Scientist: The target is the bacterial large ribosomal subunit protein uL23: MSKHPILIRPLVTEKLSQQMDEGRYAFIVAKDANKIEIRKAVEAMYPGVRVQKVRTMIMPGKRRRQFSRRGVAEGRTGSYKKAIVTLTPDSPRIDFFENV

The starting minibinder is: SRYRRRMAERLIEIYEDFYEILEIGEPDEIEEALKETIRKIRREFGGEHGDKVDRIEEVAERIDWEEDNKAPPLKEILDIMDSMIEDYLQ

Backbone model:
């Protein structure tokens, strides 16, 4: 069986930069990914980091607002699986913007 | 009207603030944010939308925060808030 991507993309907001300083990161992950696969994927993608904890949950998508023609709200983006990954204290910080 | 647009804008603000925590928060942080969100909605909108706030509160009380799939109850809460916003924008 071929591998499929586990980490889809990071969830990055300005309001959580302080929590990232505490080694905590959020990702959208494949819906069928388990915590062991997610830990391995993070450690493989970011050499030197060690994962202390993984929490996963399925979350609702966000509504896109549209009020013009019919006054009917648009649908919602689909549900997604979120993983919150806590790194060990001695792990290097993950920098999502390094490829500049 | 000006009043109705102001109320819609306030409710959108509350919705967006809550959704930010939904996106990046752990279950206990989301639970706390939801409780605060409900308090705000009850205080500011409970007079005109008390039945919808009652529904939001009922759904919230049934959430199993240990359940991996939180989308169904949270989606219902977000949908009810959306309907309140739509009521103000009509």
């Amino acid at each position: 069986m071929s591998k499929h991507p586990i980490l889809i993309r990071p969830l990055v907001t300005e309001k959580l930069s302080q929590q990232m300083d505490e080694g905590r990161y959020a990702f959208i992950v494949a819906k069928d990914a388990n915590k062991i696969e997610i830990r391995k994927a993070v450690e493989a993608m970011y050499p030197g980091v060690r994962v202390q904890k993984v929490r996963t949950m399925i979350m609702p998508g966000k509504r896109r607002r549209q009020f013009s023609r019919r006054g009917v709200a648009e649908g919602r983006t689909g549900s997604y699986k979120k993983a919150i990954v806590t790194l060990t204290p001695d792990s290097p910080r993950i920098d999502f913007f390094e490829n500049v | 009207s000006r009043y109705r647009r102001r109320m819609a804008e306030r409710l959108i603000e509350i919705y967006e603030d809550f959704y930010e925590i939904l996106e990046i928060g752990e279950p206990d942080e989301i639970e706390e944010a939801l409780k605060e969100t409900i308090r705000k909605i009850r205080r500011e909108f409970g007079g005109e939308h008390g039945d919808k706030v009652d529904r939001i509160e009922e759904v919230a009380e049934r959430i199993d925060w240990e359940e991996d799939n939180k989308a169904p109850p949270l989606k219902e809460i977000l949908d009810i808030m959306d309907s309140m916003i739509e009521d103000y924008l009509q």

Colleague: Every structure and outcome here comes from prediction, and none from a binding measurement.

Scientist: What does D17E/A71I do to the binder? D17, in helix 1, has no lasting contact. A71, in helix 3, lies against target I58, M59 and P60, with a backbone hydrogen bond to I58.

Colleague: Predicted binding is greatly reduced. E17 still contacts nothing steadily, while binder I71 and K70 both lack their former backbone bonds to target I58. A branched side chain may hold the backbones apart, though the two replacements aren't tested separately.

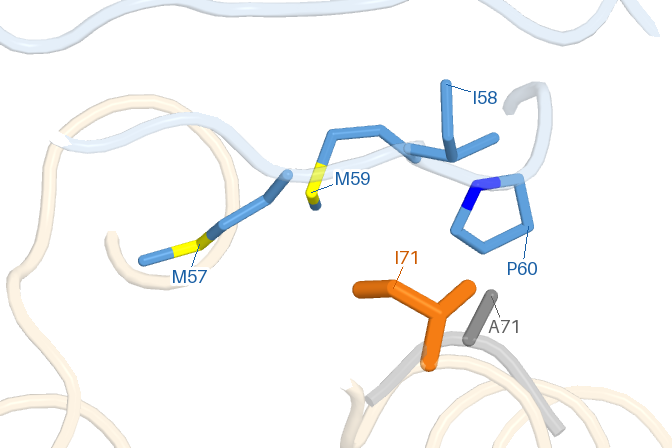
A71I near target I58, M59 and P60, with the old binder overlaid on the new pose; old side chains are gray, new ones orange and target residues blue. Throughout, dashed lines are the polar contacts of just the one model drawn; a bond that most other predictions lack is treated as absent in the text.

Scientist: And E26K/L78Y? Binder E26, in a loop, touches target I84 and forms salt bridges with R24 and R55. L78, in helix 3, rests on target P60.

Colleague: The predicted effect is strongly negative, with no reliable binding arrangement. Lysine would probably repel the two arginines, and tyrosine may crowd the proline.

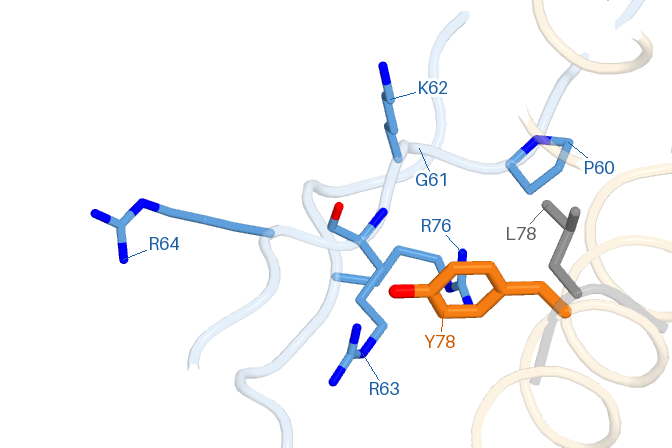
L78Y near target P60, overlaid on the earlier design's pose.

Scientist: What about I30E/E86L? I30, in helix 2, grazes target M57, M59 and K82, and E86, in helix 3, just reaches target G71.

Colleague: That is predicted to be very damaging, and the binder's placement becomes uncertain. Such faint contacts explain little, although a charge replacing isoleucine could disturb the binder's own packing.

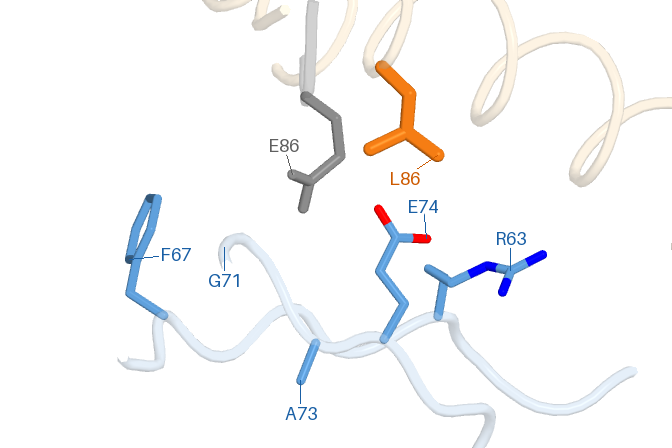
E86L near target R63, F67 and G71.

Scientist: In E29Q/A71Y, helix 2's E29 starts out paired with target R24, and A71 sits against target I58 to P60.

Colleague: It is predicted to destabilize the complex severely, leaving no trustworthy pose. Glutamine cannot form the salt bridge, and tyrosine may be too big for alanine's space. Either could be responsible.

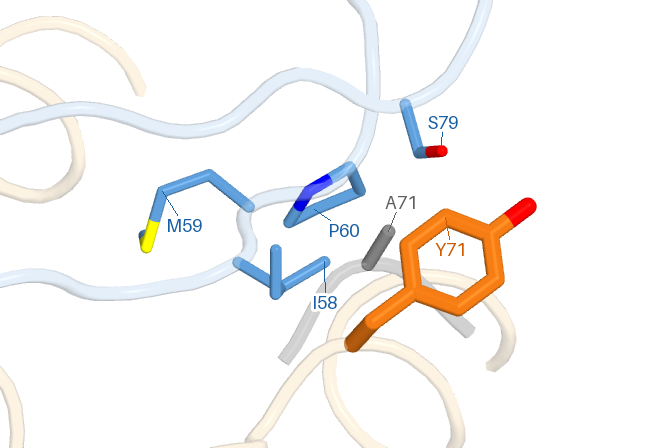
A71Y near target I58, M59 and P60.

Scientist: P73E/D82E changes helix 3 twice. P73 has no stable contact, while D82 forms salt bridges with target R63, R65 and R76.

Colleague: Predicted binding is reduced. E73 remains out of contact. E82 keeps target R63 and R76 and touches F67, but loses R65, and binder E16 loses its salt bridge to target K62. The longer acid may fit this arginine cluster less well.

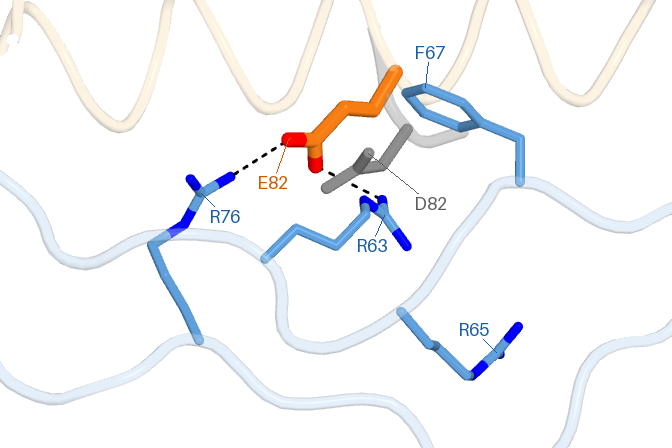
D82E among target R63, R65, F67 and R76.

Scientist: How does A71L/I85V fare? A71 bonds to target I58 through its backbone, and I85, in helix 3, brushes target R65.

Colleague: It is predicted to impair binding considerably. V85 makes the same faint contact. L71 touches target I58 and P60, but binder residues 68, 70 and 71 all lose their backbone bonds to I58, again suggesting that bulk prevents a close approach.

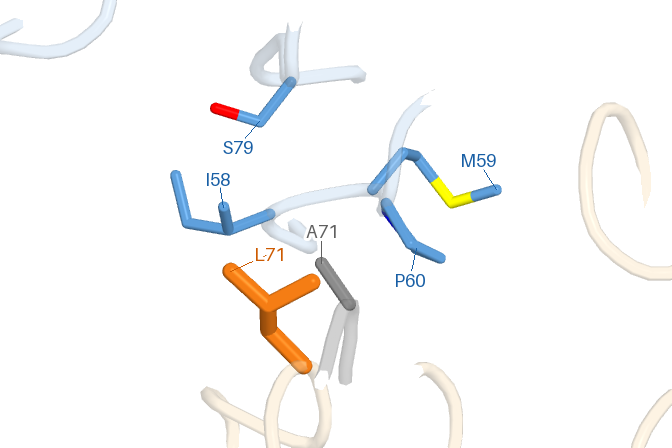
A71L beside target I58, M59 and P60.

Scientist: And L22I/E86D? L22, in helix 1, lies on target M59 and bonds to K82 through its backbone. E86 only skims target G71.

Colleague: This is predicted to be advantageous, and it becomes the working design. I22 keeps leucine's contacts, while D86 forms salt bridges with target R63 and R65. Binder E20 also gains hydrogen bonds to target T13 and the K15 backbone. The shorter acid plausibly places its charge better, but I22 may contribute too.

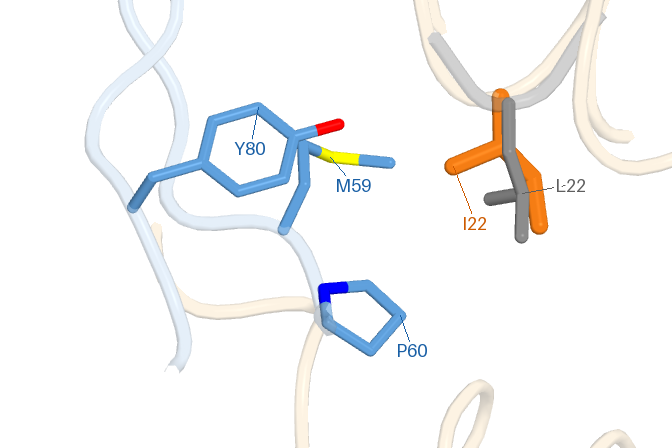
L22I near target M59, P60 and Y80.

Scientist: Building on that, what about Y15D/N69W? Y15, in helix 1, leans on target K62 and bonds to the R63 backbone. N69, in a loop, touches target I58.

Colleague: Predicted binding falls sharply. D15 pairs with target K62, but binder E16 loses that partner, and E20 loses its new hydrogen bonds. W69 only grazes target T56 and M57. Trading one salt bridge for another probably cannot repay the lost packing.

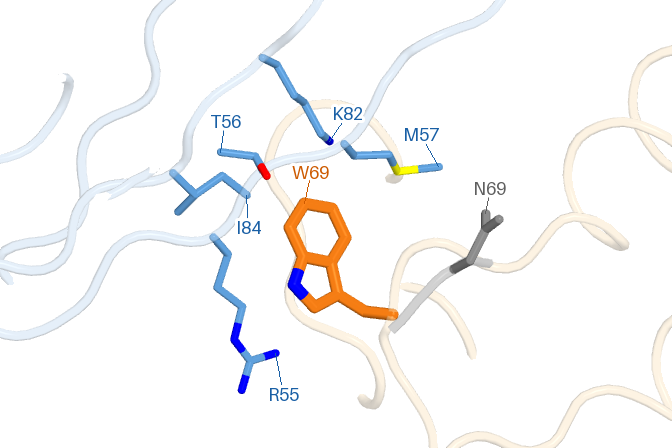
N69W near target T56 and M57, with the old binder overlaid on the new pose.

Scientist: I22L/A71F restores the leucine where I22 contacts target M59 and K82, and replaces the alanine facing target I58 to P60.

Colleague: The predicted effect is heavily negative. L22 keeps the same contacts. F71 reaches target S79 as well as I58 to P60, yet its backbone bond disappears, as do binder E20's hydrogen bonds. Extra surface seems a poor substitute for close backbone pairing.

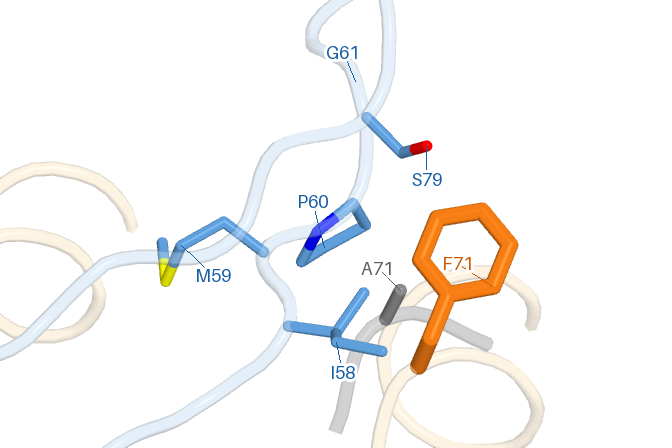
A71F near target I58, M59, P60 and S79.

Scientist: What of A71I/D82W? Besides A71 on target I58 to P60, it replaces D82, now salt-bridged to target R65 and R76.

Colleague: It is predicted to be highly damaging, and no dependable pose emerges. Tryptophan removes a negative charge among arginines, probably compounding the crowding at binder position 71.

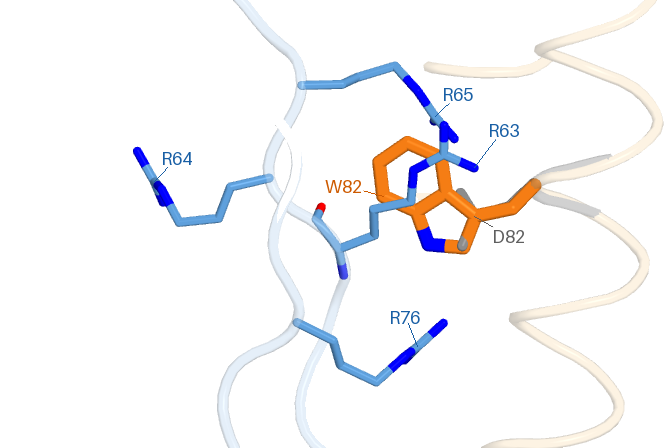
D82W among target R63, R65 and R76, overlaid on the earlier design's pose.

Scientist: And Y19W/D68W? Y19, in helix 1, covers target G61 and K62 and hydrogen-bonds to Y80 and the P60 backbone. D68, in a loop, has a backbone bond to target I58.

Colleague: Predicted binding is much reduced. W68 keeps that bond and lies against target I58 and K81. W19 covers target P60 to K62 but makes neither of tyrosine's hydrogen bonds, and binder E20's go too. The missing hydroxyl is a plausible cause.

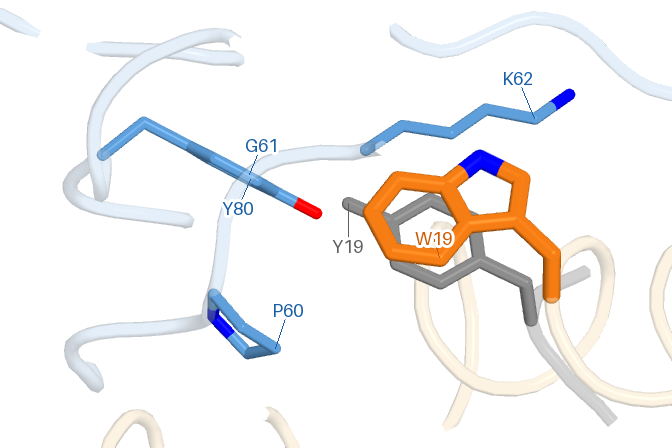
Y19W near target P60, G61, K62 and Y80.

Scientist: I12A/E16D shortens two helix 1 residues. I12 has no persistent contact in the working design, and E16 pairs with target K62.

Colleague: It is predicted to destabilize the complex markedly. D16 keeps the salt bridge, and binder A12, R5 and E9 now touch target F67, but E20 loses its hold on target T13 and K15. The helix may settle differently; the local contacts don't explain the drop.

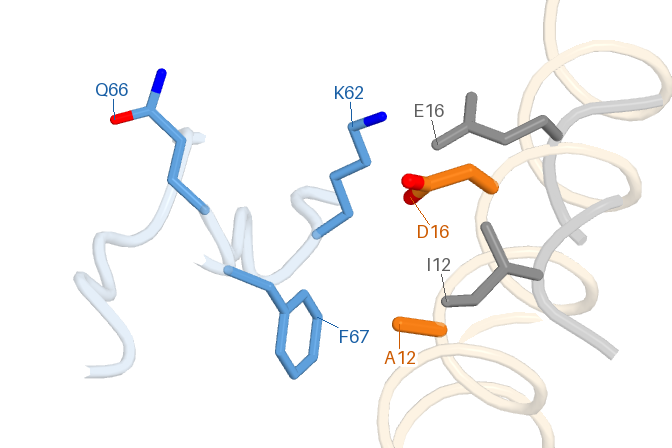
I12A and E16D near target K62, Q66 and F67.

Scientist: What happens with E26M/K75F? E26 pairs with target R24 and R55, and K75, in helix 3, sits against the like-charged target R76.

Colleague: Predicted binding is greatly impaired, and the binder shifts. M26 touches target R24 and I84 without salt bridges, F75 lies on target M59 and P60, and binder G25 loses its backbone bond to target K82. Any relief from repulsion seems outweighed.

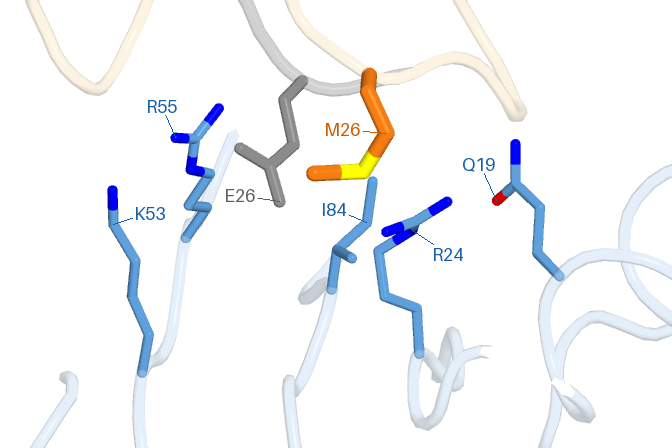
E26M near target R24, R55 and I84.

Scientist: And E26Q/N69L? That replaces the same arginine-bound glutamate, along with the asparagine on target I58.

Colleague: This is predicted to be very damaging. Q26 hydrogen-bonds to target Q19 and R24, L69 moves to target M57, and binder E20 loses its hydrogen bonds. Glutamine nearly matches glutamate's shape, so the charge probably matters, although L69 complicates the comparison.

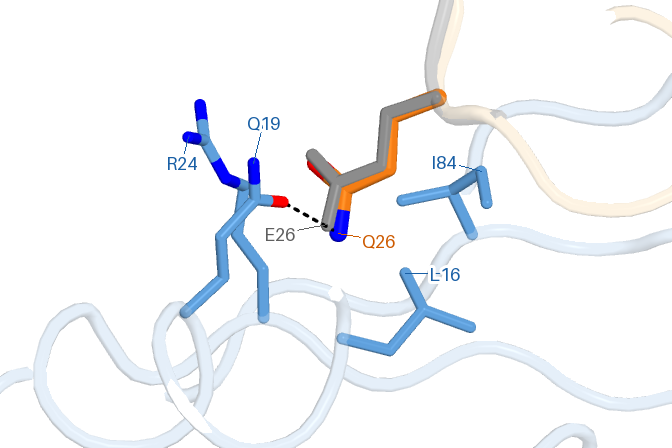
E26Q near target Q19, R24 and I84, with the old binder overlaid on the new pose.

Scientist: I24L/G25N sits where helix 1 ends. I24 contacts target T13, K15 and Q19, and G25 has a backbone bond to target K82.

Colleague: The predicted effect is strongly negative. N25 keeps that bond, but L24 retains only target T13, and binder E20's hydrogen bonds vanish. Isoleucine may fit this patch better, or the turn may need glycine's flexibility.

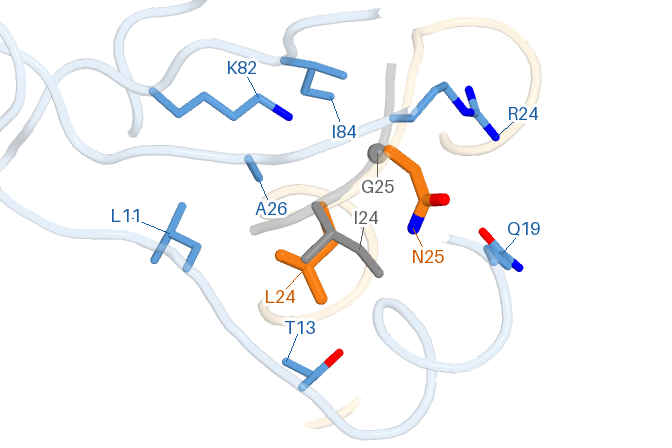
I24L and G25N near target T13, Q19 and K82.

Scientist: K70R/D82E preserves both charges. K70, in helix 3, touches target M59 and bonds to the I58 backbone, while D82 pairs with target R65 and R76.

Colleague: Predicted binding is far weaker, with no convincing pose. As with the earlier D82E variant, side-chain length may matter as well as charge, but R70 could also be the cause.

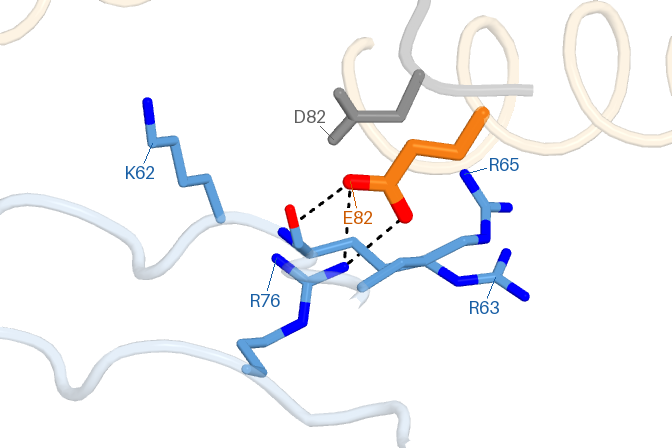
D82E near target R63, R65 and R76.

Scientist: What about E26R/A71P? E26 faces target R24 and R55, and A71 shares a backbone bond with target I58.

Colleague: It is predicted to impair binding severely, and the binder cannot be placed with confidence. Arginine would face its own charge, while proline has no backbone NH to donate and may distort this stretch.

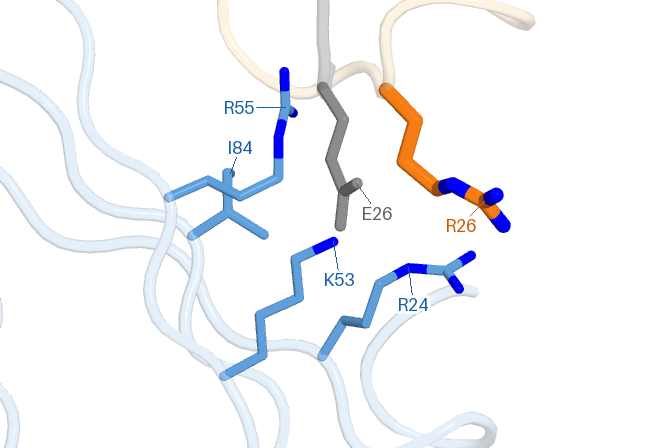
E26R near target R24, R55 and I84.

Scientist: And I12Y/D68E? I12 makes no regular contact, and D68 holds target I58 through its backbone alone.

Colleague: Predicted binding is improved, so both replacements join the working design. Y12 lies against target R65 and F67 and hydrogen-bonds to the R65 backbone. E68 keeps its backbone bond, adding a hydrogen bond to target T56, contact with M57 and a salt bridge with K81. Binder R5 and E9 also meet target F67, though D82 loses target R76. Both longer side chains seem to reach new partners, and their contributions can't be separated.

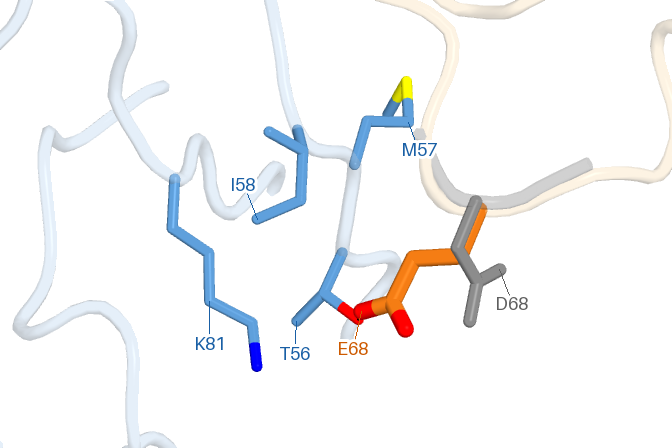
D68E near target T56, M57, I58 and K81.

Scientist: Which design is best overall?

Colleague: The one carrying I12Y/L22I/D68E/E86D, with a confidently modelled interface and much better predicted binding than the start: SRYRRRMAERLYEIYEDFYEIIEIGEPDEIEEALKETIRKIRREFGGEHGDKVDRIEEVAERIDWEEENKAPPLKEILDIMDSMIDDYLQ

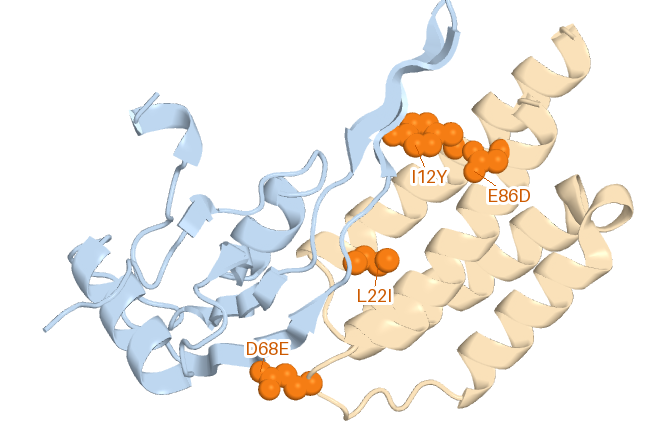
The whole final complex, with the target pale blue, the binder pale orange and side chains that differ from the start as orange spheres.

Scientist: So what does this target want from a binder?

Colleague: The predictions favor well-placed acids against its basic surface: binder E26 at target R24 and R55, E29 at R24, E16 at K62, E68 at K81, and the shorter D82 and D86 around R63 and R65. They also favor close backbone pairing of binder residues 68, 70 and 71 with target I58, with a small alanine at 71.

Along helix 1, they favor tyrosines at 12, 15 and 19, which both pack and hydrogen-bond to the target's backbone. Binder I22 and I24 supply hydrophobic contact, and E20 bonds near target T13, a link that many weaker variants lose.

Because replacements come in pairs, each individual preference is an inference. Still, the predictions argue against bulk or proline at binder position 71, a neutral or positive residue at 26, lengthening or neutralizing D82, and large side chains that gain surface at the cost of hydrogen bonds.